# Mutating a nanobody against a KTSC domain-containing protein

The target is a KTSC domain-containing protein from Planococcaceae, possibly one domain of a longer chain.

Target sequence: MKLEHIKEILQTVSFYNTVDITQTFSKEDTDHIIVKSVKNTGVLQMTFIQTGQVVFYQSIDQAAEAVEGNLNSSTLM

The binder is a 120-residue nanobody with three binding loops, CDR1 to CDR3, numbered sequentially along its chain.

Starting design: QVQLQESGGGLVQPGGSLRLSCAASGLSGRILAMSWYRQAPGKERELVATTIFVTNGTQYADSVKGRFTISRDNAKNTVSLQMNSLKPEDTAVYYCNLFSYLYGIYSPYWGQGTQVTVSS

Here is the predicted structure of the unmutated complex.
């Protein structure tokens, strides 16, 4: 998945932050990341499914790079 | 130059139905989402329903779930809002919103609005 397309998705999730939108990113039919907007803030809450780690991003660019890096990494950490 | 044209508003009795439509023209970028907002007199504009083009997802405000359905016609760049079981509290001006992307710029666009009145 291209970084530009990831940014489009995350920007849309952040913009429509008054409704409960959840976006899942997958690699090879396995879910890796769940993203949602923290209600009324536009802050992105990202859950890394493999580790259970939850990270909050205020920057769309940083969030998108984290998604792209996770999905394209040959060493899933 | 993006233009949004709403139609389908009007006067309806409680329990009735209306179908709103919004047609987009003049778009140079990519549509990311189209949405309906509403604003009642003396209240803030609120998001009612959204259809997300980039994920094919839909979401609704809690106050309209199960009564309203957003749908899109890709061939005509049109979204519709089917409003069933209308209540007096649904009375508002309904605005079409389009969220777009062009060359790194994310832009919302707004229609002029269409009045929906549910008489008690």
């Amino acid at each position: 998945m291209k970084l530009e397309h990831i940014k489009e998705i995350l920007q849309t999730v952040s913009f429509y932050n008054t409704v409960d939108i959840t976006q899942t990113f997958s690699k090879e039919d396995t879910d890796h990341i769940i993203v949602k907007s923290v209600k009324n803030t536009g802050v992105l809450q990202m859950t890394f499914i493999q580790t259970g780690q939850v990270v909050f991003y205020q920057s769309i660019d940083q969030a998108a790079e984290a998604v792209e890096g996770n999905l394209n990494s040959s060493t899933l950490m | 130059q993006v233009q949004l044209q709403e139609s389908g508003g009007g006067l309806v009795q409680p329990g009735g139905s209306l179908r709103l439509s919004c047609a987009a023209s003049g778009l140079s970028g990519r549509i990311l989402a189209m949405s309906w907002y509403r604003q009642a007199p003396g209240k803030e504009r609120e998001l009612v329903a959204t259809t997300i083009f980039v994920t094919n997802g839909t979401q609704y405000a809690d106050s309209v779930k199960g009564r309203f359905t957003i749908s899109r016609d890709n061939a005509k760049n049109t979204v519709s809002l089917q409003m069933n079981s209308l209540k007096p509290e649904d009375t508002a001006v309904y605005y079409c919103n389009l969220f777009s992307y062009l060359y790194g710029i994310y832009s919302p666009y707004w229609g002029q609005g269409t009045q929906v009145t549910v008489s008690s």

The site on the target comprises helical residues E4, H5, K7, E8, I9, Q11, T12, V13 and F15, loop residues Y16, T18, V19, D20 and I21, and strand residue Q23.

Each step mutates the best design so far and is compared with it. All structures and binding changes come from computer prediction, not measurement.

## Step 1: F to L at position 99

What does leucine do here in CDR3?

Prediction: It ranks worse. The phenylalanine lies against the target's Q11, T12, F15 and Y16, whereas the mutant cannot be placed reliably. A broad ring may be needed to span these residues.

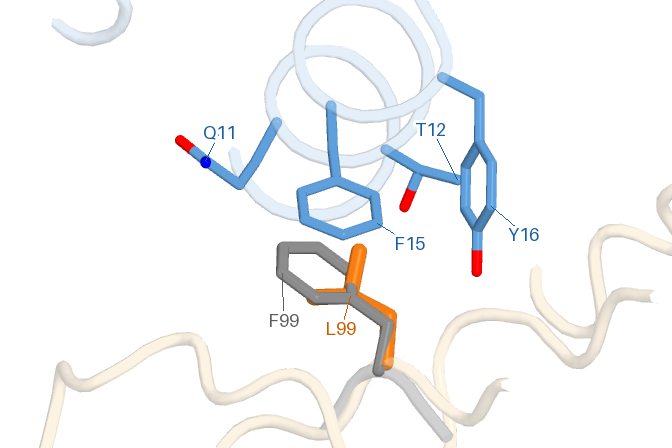
F to L at position 99 beside target Q11, T12, F15 and Y16, with the old side chain gray, the new orange and the target blue. Here and below, any dashes link polar atoms that lie close in one sampled model; the text follows the consensus of the predictions, so the two can differ.

## Step 2: Y to F at position 101

Does this CDR3 hydroxyl matter?

Prediction: Removing it is neutral, and the tyrosine stays. Tyrosine hydrogen-bonds to target E4 and touches E4 and E8, while phenylalanine makes no lasting contact, so these interactions seem dispensable.

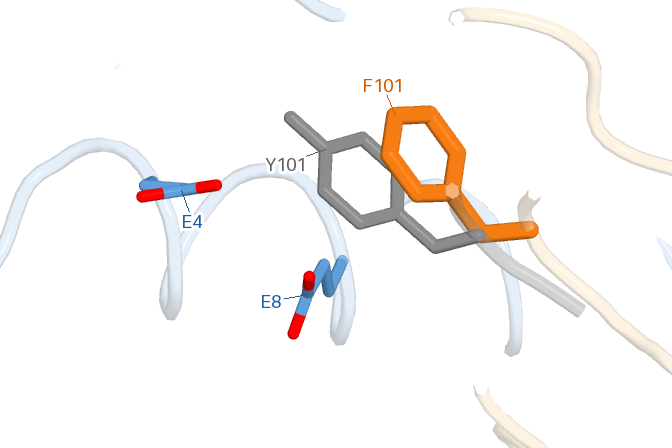
Y to F at position 101, near target E4 and E8.

## Step 3: R to K at position 30

How do these two positive residues compare in CDR1?

Prediction: Lysine comes out ahead and is carried forward. Both rest against target E8 and form a salt bridge with it, so the contacts leave the gain unexplained.

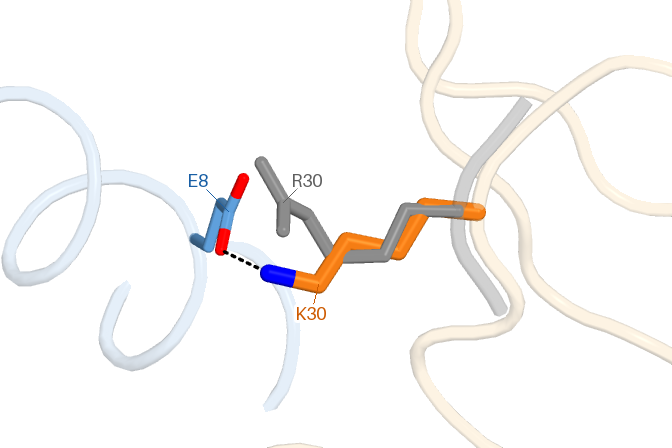
R to K at position 30, near target E8.

## Step 4: F to N at position 99, Y to L at position 106

What happens when two CDR3 rings are replaced?

Prediction: The effect is strongly negative, with no dependable binding arrangement. Binder F99 covers the target's Q11, T12, F15 and Y16, and Y106 covers E8 and Q11. Smaller side chains probably cover less, though neither mutation can be blamed alone.

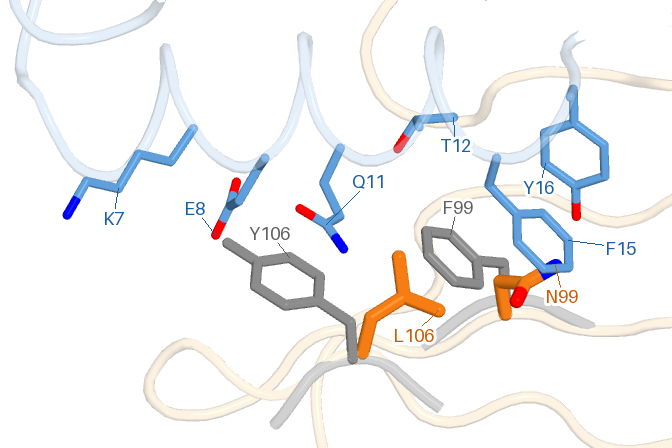
The mutations at 99 and 106, overlaid on the earlier pose near target E8, Q11, F15 and Y16.

## Step 5: K to T at position 30, T to E at position 50, Y to Q at position 101

How does one mutation in each loop fare?

Prediction: The trio ranks far worse, and its placement is uncertain. Threonine cannot keep the salt bridge to target E8, and the ring beside E4 disappears. Glutamate brings charge where binder T50 grazes the target's largely nonpolar Y16, V19 and I21. Any of these could contribute.

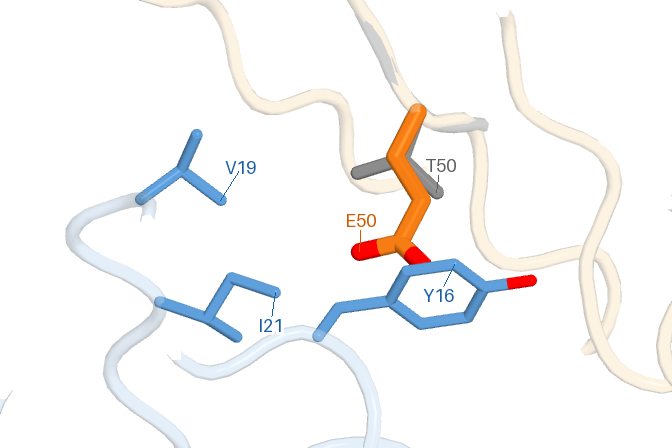
T to E at position 50, overlaid on the earlier pose near target Y16, V19 and I21.

## Step 6: L to F at position 32, Y to L at position 106

What if CDR1 gains a ring and CDR3 loses one?

Prediction: The pair is strongly deleterious, leaving no trustworthy pose. Both original residues touch target E8, and Y106 also meets Q11. Sharing leucine 106 with step 4 casts suspicion on it without isolating it.

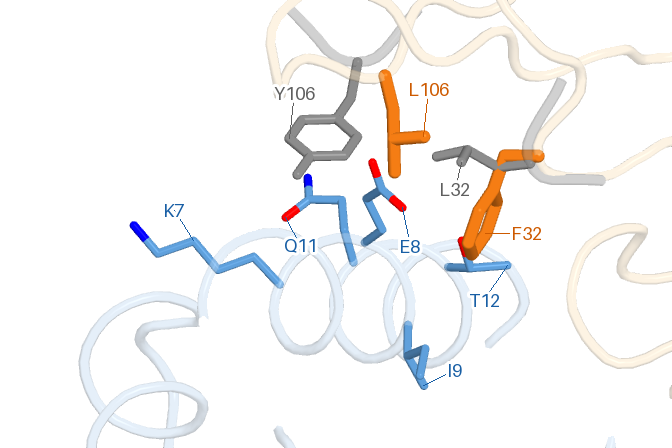
The mutations at 32 and 106, overlaid on the earlier pose near target E8 and Q11.

## Step 7: V to Y at position 54, Q to K at position 59

How does CDR2 take these mutations?

Prediction: The variant comes out far behind. Lysine keeps glutamine's contacts with target V19, D20 and I21, including the hydrogen bond to D20's backbone. Tyrosine retains valine's contact with target I9, bonds to its backbone and reaches T12, but binder T55 loses I9. Added contacts need not mean a better fit.

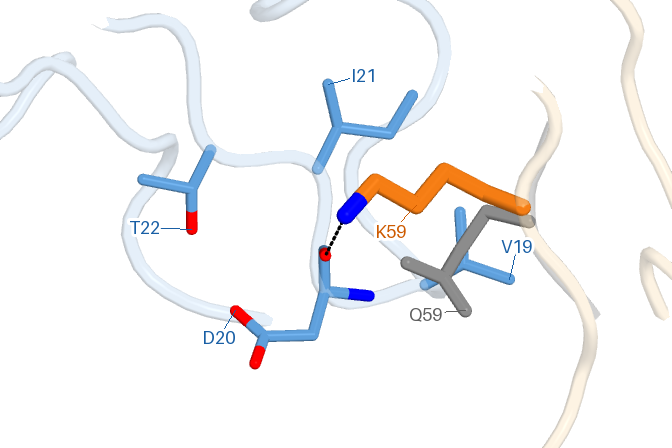
Q to K at position 59, near target V19, D20 and I21.

## Step 8: I to L at position 52, Y to F at position 106

What follows from these conservative mutations in CDR2 and CDR3?

Prediction: The effect is positive, and both are carried forward. Position 52 still touches target T12 and I21, and 106 still touches E8 and Q11. Binder V54 additionally reaches E8 and T12, suggesting a snugger fit that cannot be credited to either mutation alone.

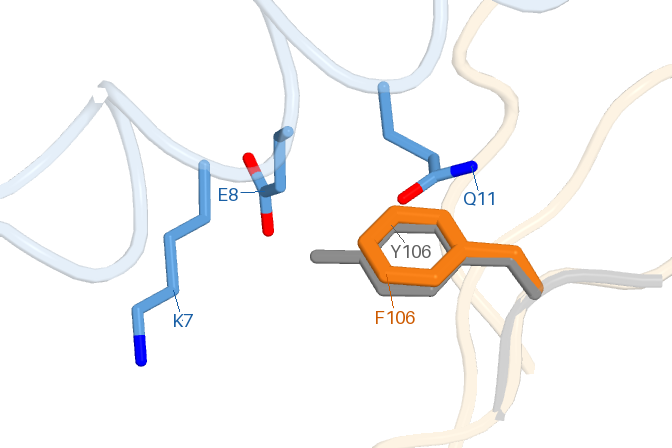
Y to F at position 106, near target K7, E8 and Q11.

## Step 9: V to D at position 54

How does a negative charge fare here in CDR2?

Prediction: It is very harmful. Aspartate trades valine's packing on target E8, I9 and T12 for a hydrogen bond to H5. Binder L52 also loses T12, and T55 loses I9. Charge probably suits neither greasy I9 nor acidic E8.

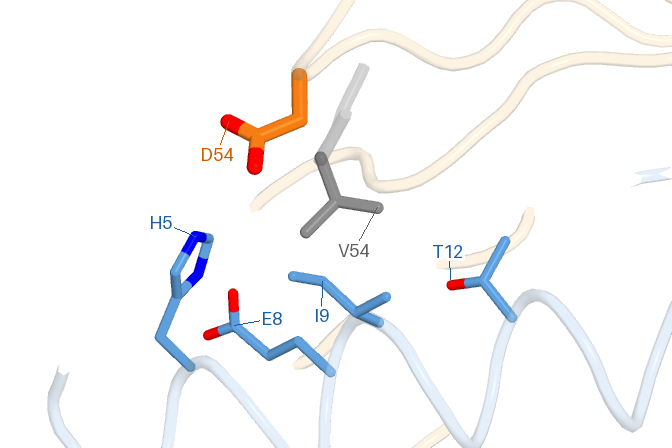
V to D at position 54, near target H5, E8, I9 and T12.

## Step 10: P to L at position 108

What does leucine do late in CDR3?

Prediction: It ranks much worse. Both residues touch target F15, but the surroundings of target Y16 change: binder S35 and Y37 stop packing against it and N97 loses its hydrogen bond, although L52 gains contact. Proline's rigidity may hold this region in place.

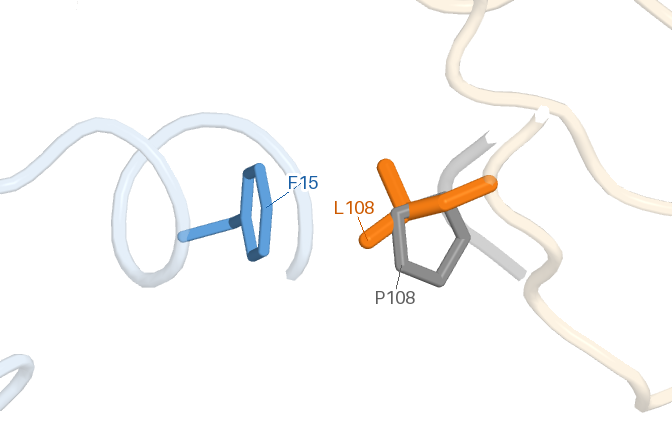
P to L at position 108, near target F15.

## Step 11: V to Y at position 54

How does this CDR2 tyrosine fare alone?

Prediction: It comes out behind. The ring touches target I9 and T12 but gives up E8, while binder L52 loses T12 and T55 loses I9. Since aspartate also disturbs these neighbors, the spot seems to prefer a compact nonpolar residue.

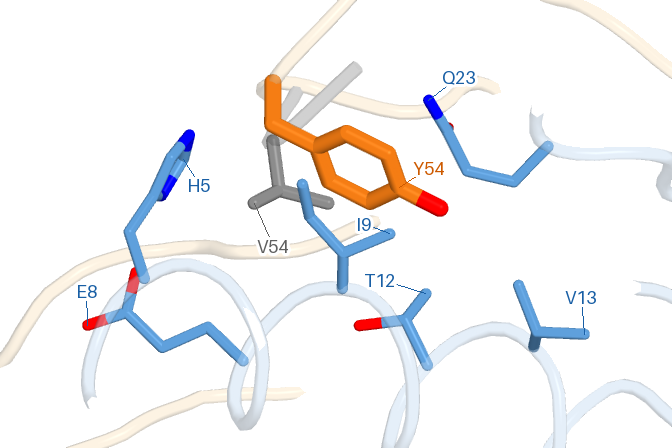
V to Y at position 54, near target E8, I9 and T12.

## Step 12: T to Q at position 50

What does a longer polar residue do here in CDR2?

Prediction: The effect is strongly negative, and no reliable pose emerges. Threonine only brushes target Y16, V19 and I21. There may be little room for more, which would also fit the glutamate in step 5.

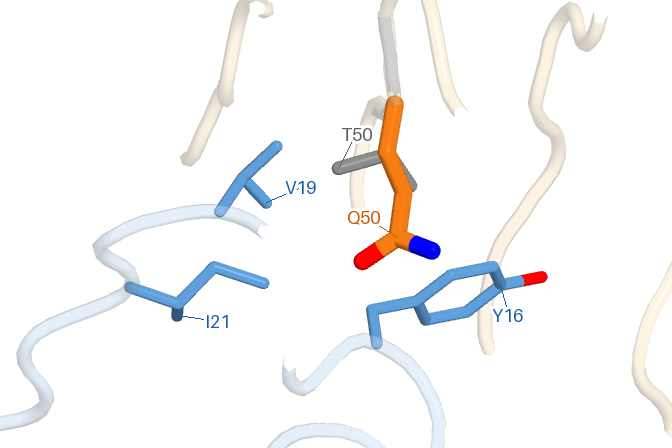
T to Q at position 50, overlaid on the earlier pose near target Y16, V19 and I21.

## Step 13: A to R at position 33, Y to P at position 101

How do these CDR1 and CDR3 mutations combine?

Prediction: They are very harmful, and the binder's placement becomes uncertain. Arginine may crowd target Y16, which the small alanine touches. Proline removes the ring beside target E4 and E8 and could bend CDR3. Their effects cannot be separated.

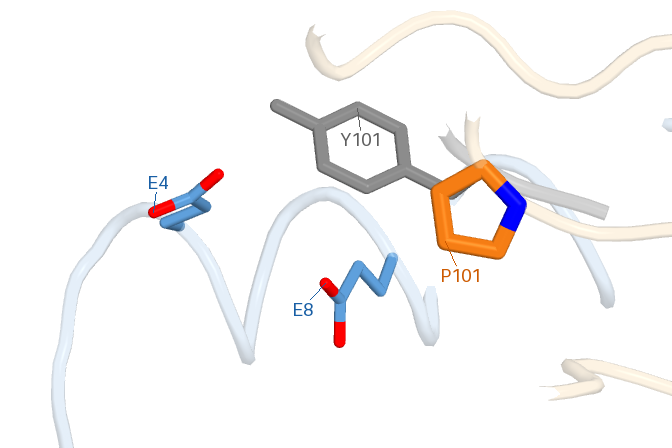
Y to P at position 101, overlaid on the earlier pose near target E4 and E8.

## Step 14: T to R at position 55

What does arginine do here in CDR2?

Prediction: It ranks far worse, without a convincing pose. Threonine sits against target I9 and Q23, where a long, charged side chain may not fit.

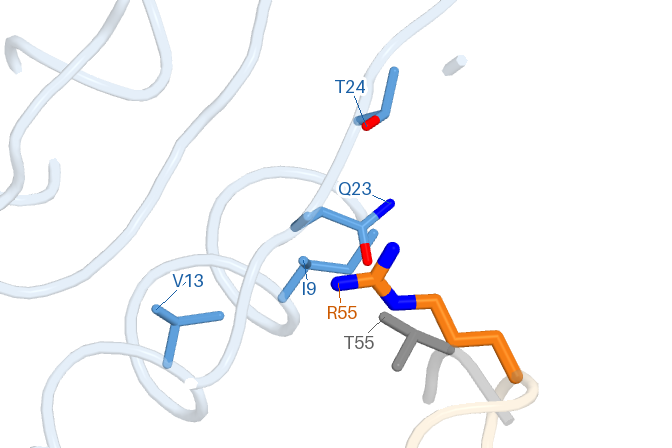
T to R at position 55, overlaid on the earlier pose near target I9 and Q23.

## Step 15: G to T at position 57, F to Y at position 99, F to Y at position 106

What comes of a CDR2 threonine and two CDR3 hydroxyls?

Prediction: The combination is beneficial and is carried forward. Binder Y99 keeps the ring's contacts and adds a hydrogen bond to target Q11, a plausible but unisolated contributor. Position 106, tyrosine again, still touches target E8 and Q11. Neither residue at 57 makes steady contact.

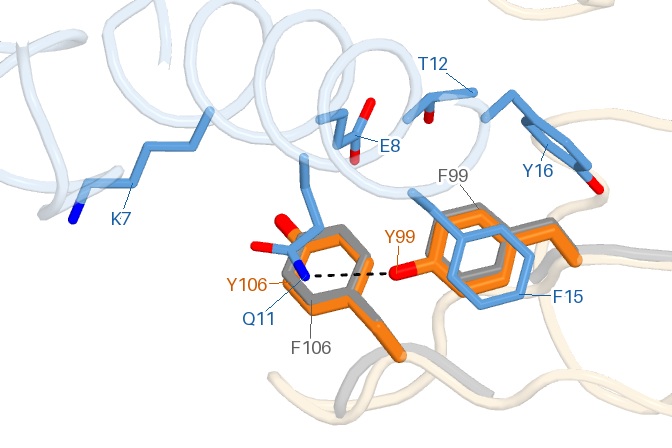
F to Y at positions 99 and 106, near target E8, Q11, T12, F15 and Y16.

## Step 16: T to I at position 58

Does this CDR2 hydroxyl matter?

Prediction: The mutation is neutral, and threonine stays. Neither residue consistently touches the target. Binder D62 no longer sits close to the like-charged target D20, with no evident benefit.

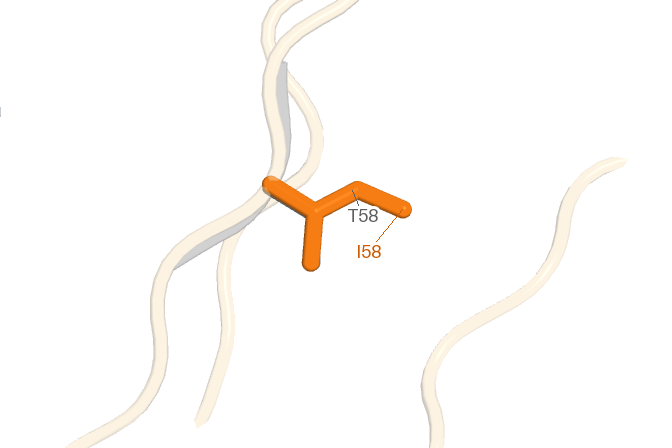
T to I at position 58, with no target residue close enough to draw.

## What this target wants from a binder

The overall best design comes from step 15. It ranks far better than the start, with a moderately confident predicted interface, and carries the new residues K30, L52, T57 and Y99.

Final design: QVQLQESGGGLVQPGGSLRLSCAASGLSGKILAMSWYRQAPGKERELVATTLFVTNTTQYADSVKGRFTISRDNAKNTVSLQMNSLKPEDTAVYYCNLYSYLYGIYSPYWGQGTQVTVSS

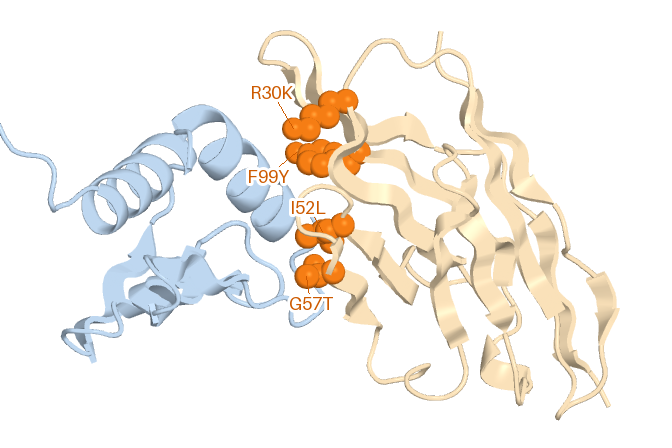
The final complex, with the target pale blue, the binder pale orange and side chains differing from the start as orange spheres.

Along the target's helix, the predictions favor an aromatic ring at binder position 99 over Q11, T12, F15 and Y16, and lysine at 30 opposite E8. Tyrosine or phenylalanine at 106 appears in every improved design, while the hydroxyl at 101 seems optional.

In CDR2, they favor compact residues: valine at 54 and threonine at 55 against target I9, and threonine at 50. Binder L52 and Q59 cover target I21, with Q59 also bonding to D20's backbone.

Target Y16 is enclosed by binder A33, S35, Y37, L47 and N97, with hydrogen bonds from S35 and N97, an arrangement that proline 108 appears to support.

The predictions argue against losing the ring at 99, placing charge or bulk at 54 or 55, lengthening residue 50, and exchanging proline 108 for leucine.